# Substitutions in a minibinder against cyclic pyranopterin monophosphate synthase

The target is cyclic pyranopterin monophosphate synthase.

Target sequence: MDEKLTHVDKDGRARMVDVGDKPVTRRVAIAEGRVSMSAEAFRQLEENRLAKGDALAVARLAGIQAAKRTSDWVPLCHSIPLNEVVVDFVLDADTSAVVVTGRASADWTTGVEMEALVAVSAACLAIYDMTKAVDRGVEIGGVHLLEKSGGRSGHWTRSPL

Starting binder: GRAARLALLNRHALLVLRRAFPRRGLDPSWVAEVEPGQDADPSRVRFRATNPRGEERRFLAVSDPDADDV

Predicted structure:
Amino acid sequence: MDEKLTHVDKDGRARMVDVGDKPVTRRVAIAEGRVSMSAEAFRQLEENRLAKGDALAVARLAGIQAAKRTSDWVPLCHSIPLNEVVVDFVLDADTSAVVVTGRASADWTTGVEMEALVAVSAACLAIYDMTKAVDRGVEIGGVHLLEKSGGRSGHWTRSPL
Amino acid sequence: GRAARLALLNRHALLVLRRAFPRRGLDPSWVAEVEPGQDADPSRVRFRATNPRGEERRFLAVSDPDADDV
Repeated sequence: MDEKLTHVDKDGRARMVDVGDKPVTRRVAIAEGRVSMSAEAFRQLEENRLAKGDALAVARLAGIQAAKRTSDWVPLCHSIPLNEVVVDFVLDADTSAVVVTGRASADWTTGVEMEALVAVSAACLAIYDMTKAVDRGVEIGGVHLLEKSGGRSGHWTRSPL
Repeated sequence: GRAARLALLNRHALLVLRRAFPRRGLDPSWVAEVEPGQDADPSRVRFRATNPRGEERRFLAVSDPDADDV
């Protein structure tokens, strides 16, 4: 655990973190999430036959758009001018799951881990929405940071399971 | 460029594959490689993962064909 919580003052009230004197550095973060579904929903998604259209194209756009608006989702985050947001997928037929990867980068004074997490989360929600008519039990899970670099904390990667 | 894009996809696919297998049965010895000559759509890349025990899994990576990674 960090030495103290961020986004709170000494009285426990919520506040934005002050970053005004921090240097601009290259910031990269990578997050992932997983959407699990029935074999039939997965097959329709993979074959691009869902009633609402191409789920992966919709999910990619949703993730990119959401990352750019992260402060709308997470009110105490600073607005960050992102250099790039990339949303990619790995389809695993053996487990009927779509693994979503989101990468965000910026040259900025704060890290971009929240932007990566929001991108993944929104992409997962889009996949859920596009498949729920076929499978009421679609599950989003495993949303977490895989890697971050830049800033005071340096480089961090999630340990393998 | 294209080669850099494929290298990035390969690294991410390996991370995904390590999480997709049963945790105790999957270890760092799994290697993922791009399967030759698969899809006309460059955004869809099939990977074959193997381990020293001869086990094999196949995955489909879907990337944005218009994204130009650094």

Every structure and outcome here is a computed prediction, and none is an experimental measurement.

## R57Y+L60F

The predicted affinity of R57Y+L60F comes out behind that of the starting binder, our first working design. Binder R57 originally forms salt bridges with target D92 and D94, while binder L60 pairs backbones with target L91 and rests against it. The variant cannot be placed reliably. Neutral tyrosine cannot form those salt bridges, a plausible cost, though either substitution could be responsible.

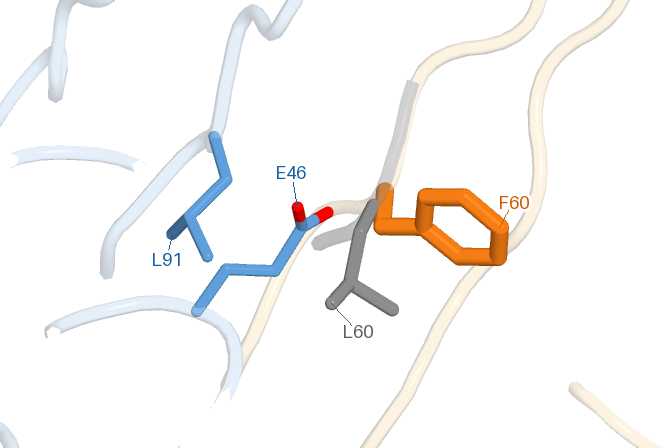
L60F beside target E46 and L91, with the old side chain gray, the new one orange and target residues blue. Here and below, any dashes link polar atoms that lie close in one sampled model; only those that persist from model to model count as bonds in the text.

## V62Y

Following V62Y, the target is expected to be bound less well. Binder V62, in strand 3, nestles against target L56 and F89 and pairs backbones with the latter. With tyrosine, no dependable binding arrangement emerges, suggesting that the ring is too large for this spot.

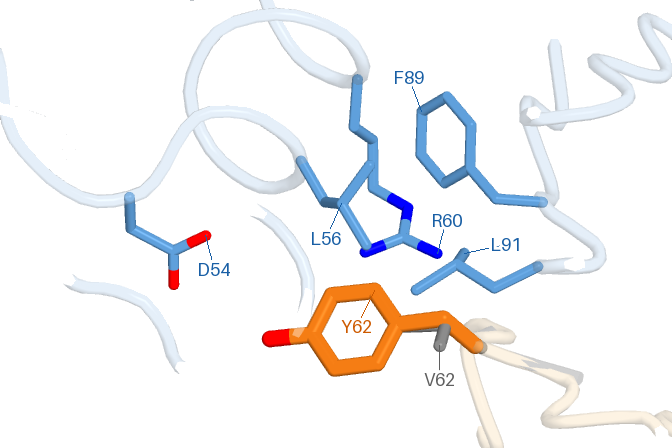
V62Y with target D54, L56, R60, F89 and L91.

## V62R

With V62R, predicted affinity slips. The binder's placement is again uncertain. Arginine brings a long, charged side chain to valine's hydrophobic site, near the positive target R60. Both results suggest that this position suits something compact and nonpolar, and valine stays.

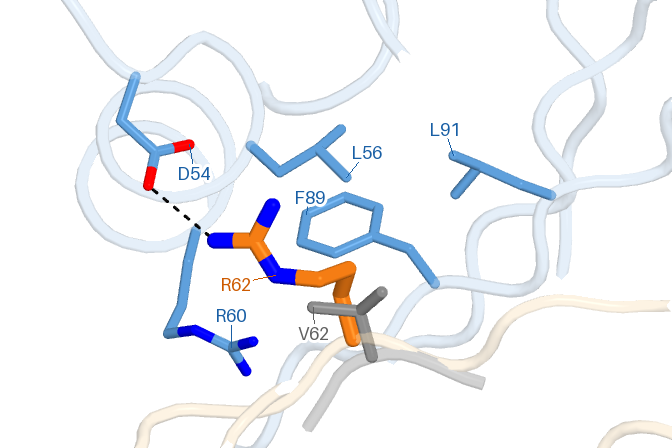
V62R with target D54, L56, R60, F89 and L91.

## R23S+R24V

The outcome of R23S+R24V is a large gain in predicted binding, and this becomes the working design. Neither arginine, both in helix 1, holds a lasting target contact. Now the binder shifts: its S23 hydrogen-bonds to target E32, and its V24 grazes target V90 and V99. Binder A20 also reaches target T101, and binder F21 meets target D88 and F89. Shorter side chains may let the helix settle against the target's strands, but the credit belongs to the pair.

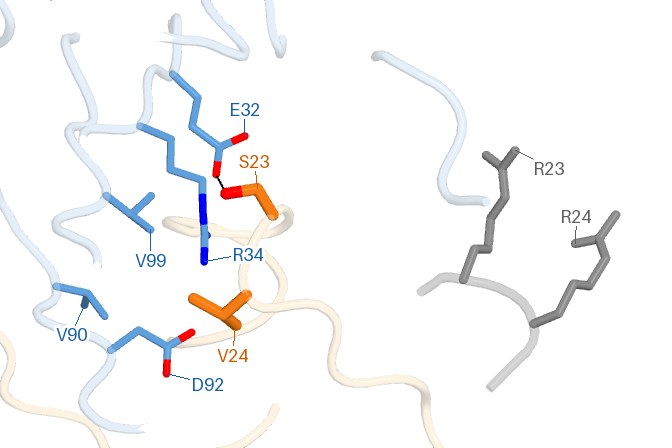
R23S+R24V, the old binder overlaid on the new pose, with target E32, R34, V90, D92 and V99.

## R19H+A20W

For R19H+A20W, modelled binding deteriorates relative to the working design. Binder R19's salt bridge to target E147 becomes a histidine hydrogen bond, while binder W20 lies against target V90. The binder moves, and its F21 loses target D88, F89 and V90. Tryptophan's bulk may displace the helix, or the lost charge may matter.

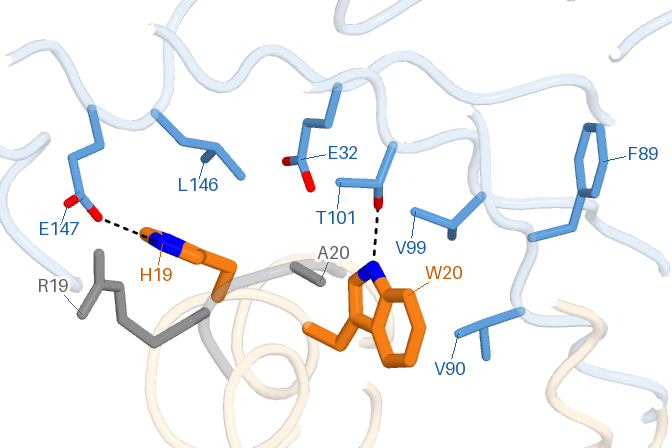
R19H+A20W, the old binder overlaid on the new pose, with target E32, F89, V90, V99, T101, L146 and E147.

## L60D+S63F

Set against the working design, L60D+S63F comes out far behind in computed affinity. Beforehand, binder L60 leans on target L91, and binder S63 has a backbone hydrogen bond with target R60. The variant yields no trustworthy complex. Aspartate is a poor strand former and an unlikely partner for leucine, although phenylalanine may share the blame.

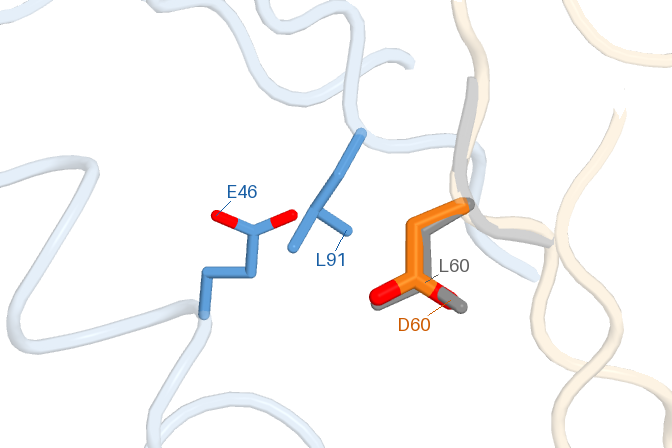
L60D, overlaid on the earlier pose, with target E46 and L91.

## A20T+R57Y

After A20T+R57Y, the target is predicted to be bound far more weakly. The substitutions alter binder A20, which has a backbone hydrogen bond with target T101, and remove the charge facing target D92 and D94. The new contacts are uncertain. Both variants containing R57Y fare poorly, which implicates the salt bridges without isolating them.

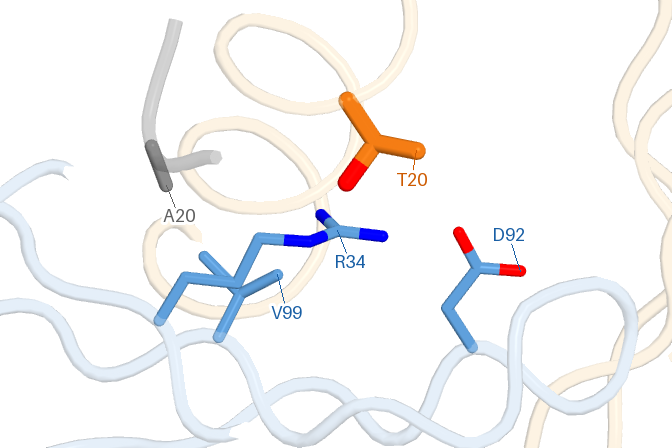
A20T, overlaid on the earlier pose, with target R34, D92 and V99.

## S63I

Where S63I is made, predicted affinity is roughly preserved. This binder loop residue trades its backbone hydrogen bond with target R60 for packing against target D88, to which binder D64 gains a backbone hydrogen bond. The changes may simply cancel, and the working design keeps serine.

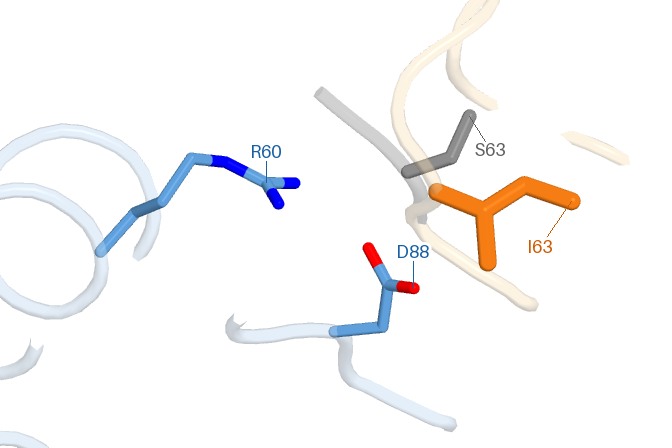
S63I with target R60 and D88.

## F47V

F47V brings a large gain in modelled binding and joins the working design. Neither side chain at this strand 2 position keeps contact with the target, so direct contacts do not explain the result. The binder repositions, bringing its H12 and V16 onto target D88, while its A20 releases target T101 and its F21 leaves target D88 and F89. Perhaps the smaller residue changes how the binder's helix sits on its own sheet.

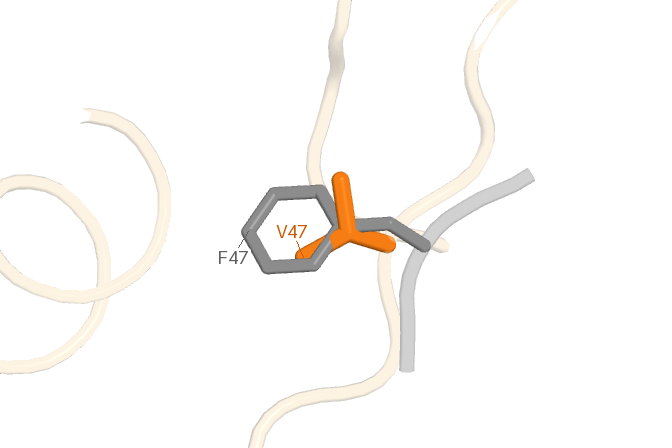
F47V, with no target residue near enough to draw.

## R44Y

With R44Y, predicted binding deteriorates sharply. Binder R44, in strand 2, hydrogen-bonds to the backbone of target E46, whereas tyrosine only brushes target D54. The binder shifts, its H12 and V16 leave target D88, and the older helix contacts return. Arginine may therefore anchor the more favorable arrangement.

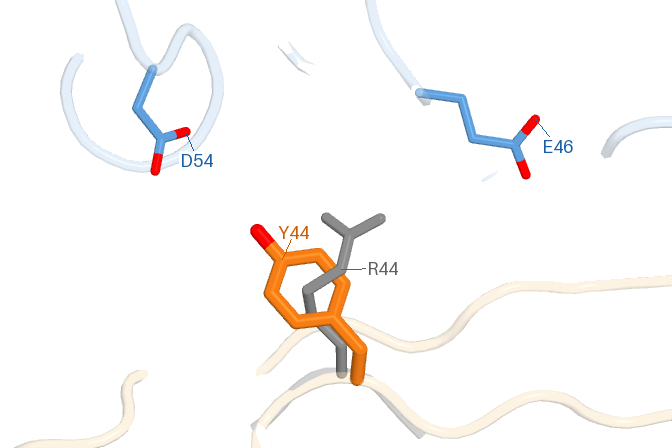
R44Y with target E46 and D54.

## A20L+L60I

The computed affinity of A20L+L60I comes out about even with the working design, which stands. Binder L20 presses against target E32, V90, V99 and T101, where alanine made only glancing contact. Binder I60 keeps target L91 and adds target E46, but binder R46 loses its salt bridge to that glutamate, and binder S23 and V24 lose packing. The gains and losses seem to balance.

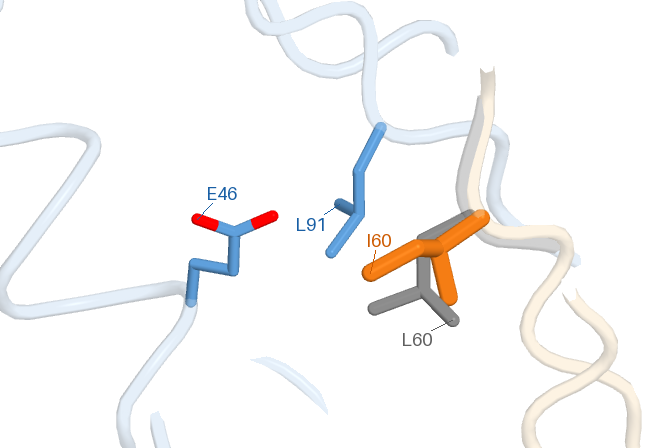
L60I with target E46 and L91.

## A61V+S63I

Following A61V+S63I, the target is expected to be bound better, and both substitutions are carried forward. Binder V61 sits against target V90, which alanine only skimmed. Binder I63 meets target D88, this time keeping the backbone bond with target R60, and the binder's tail gains contacts with target E84 and V86. S63I alone was neutral, which points toward the strand-favoring valine, but that comparison preceded F47V and cannot settle the credit.

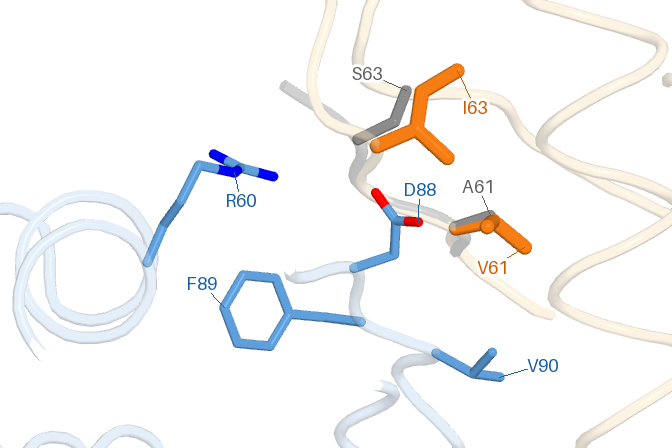
A61V+S63I with target R60, D88, F89 and V90.

## V24F+L60F

With V24F+L60F, modelled affinity slips. Binder F24 adds target V90 and V99 to valine's contact with target D92, and binder F60 adds target E46. Yet binder S23 loses packing, binder R46 its salt bridge and binder D68 its backbone bond. The rings may gain surface by crowding out useful interactions.

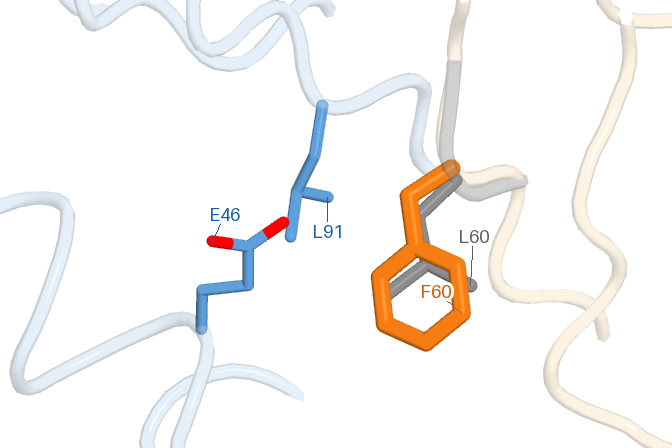
L60F with target E46 and L91.

## R19P+V61L

The result of R19P+V61L is a loss of predicted binding. Binder R19 rests on target I30, whereas proline only grazes target E32 and L146. Binder L61 still meets target V90, but the following loop loses contacts with target R60 and E84. Proline, lacking a backbone NH, may distort the helix, and leucine may unsettle the loop.

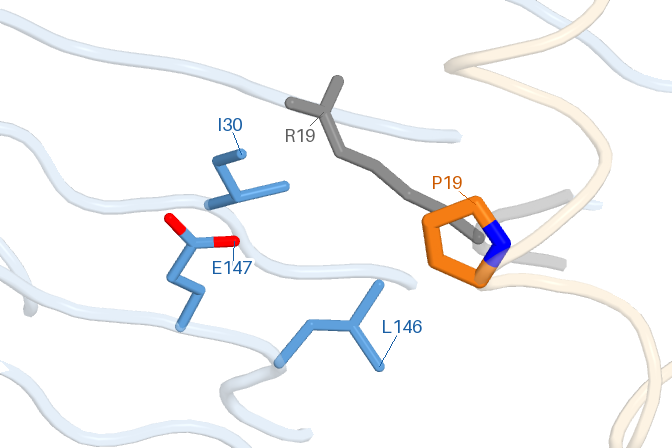
R19P with target I30, L146 and E147.

## V61Y+I63Y

For V61Y+I63Y, computed binding deteriorates greatly. Binder Y61 retains target V90, but binder Y63 has only a faint hold on target R60 and D88. Binder H12, V16 and L17 all lose interactions, suggesting that the added bulk disturbs the helix's fit.

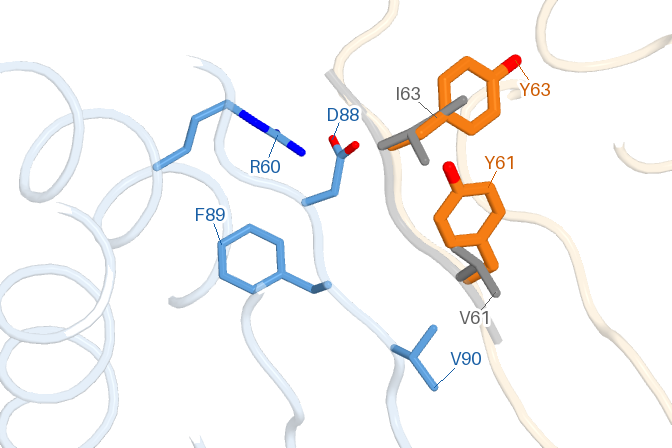
V61Y+I63Y with target R60, D88, F89 and V90.

## L60S+I63Y

In predicted affinity, L60S+I63Y trails the working design. Binder S60 keeps both backbone pairing and packing with target L91, while binder Y63 touches target D88 but lacks the bond to target R60. The binder shifts, and its H12, V16 and L17 again lose interactions. I63Y is common to both variants with this pattern, making it a suspect, though it is never tried alone.

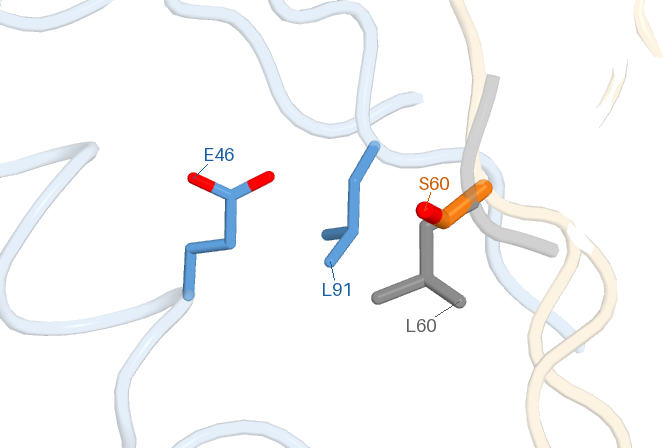
L60S with target E46 and L91.

## The final design

The best design carries R23S+R24V+F47V+A61V+S63I. It is predicted to bind far better than the starting binder, and its interface is modelled with confidence.

Final sequence: GRAARLALLNRHALLVLRRAFPSVGLDPSWVAEVEPGQDADPSRVRVRATNPRGEERRFLVVIDPDADDV

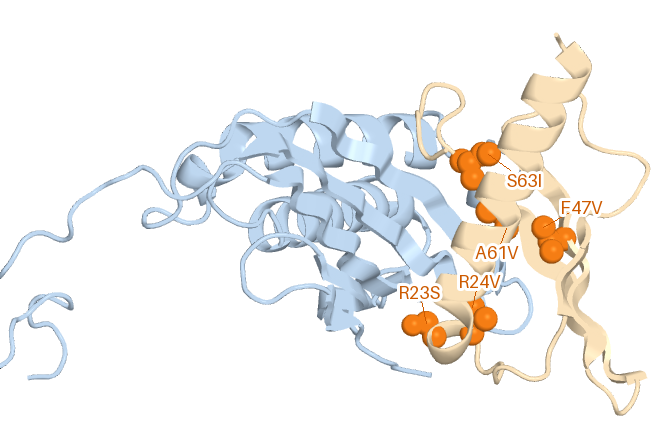
The final complex, with the target pale blue, the binder pale orange and the substituted side chains as orange spheres.

## What this target wants

The predictions favor a binder strand that pairs backbones with target F89 and L91 and offers hydrophobic side chains: F59, leucine or perhaps isoleucine at 60, and valines at 61 and 62, followed by I63 in the loop. Arginines supply the surrounding polar contacts, with binder R57 facing target D92 and D94, and binder R44 and R46 holding target E46.

On the binder's helix, the favored arrangement puts H12 and V16 on target D88, L17 on target V90 and R19 on target I30. It has a small hydrogen-bonding residue at 23 for target E32 and a compact nonpolar one at 24. Away from the interface, valine is preferred to phenylalanine at binder position 47.

The predictions argue most directly against tyrosine or arginine at binder position 62 and tyrosine at 44. Paired substitutions also caution against proline at 19, aspartate or serine at 60, and aromatic rings at 20, 24, 57, 60, 61 or 63. Extra packing appears to offer little when it displaces existing interactions.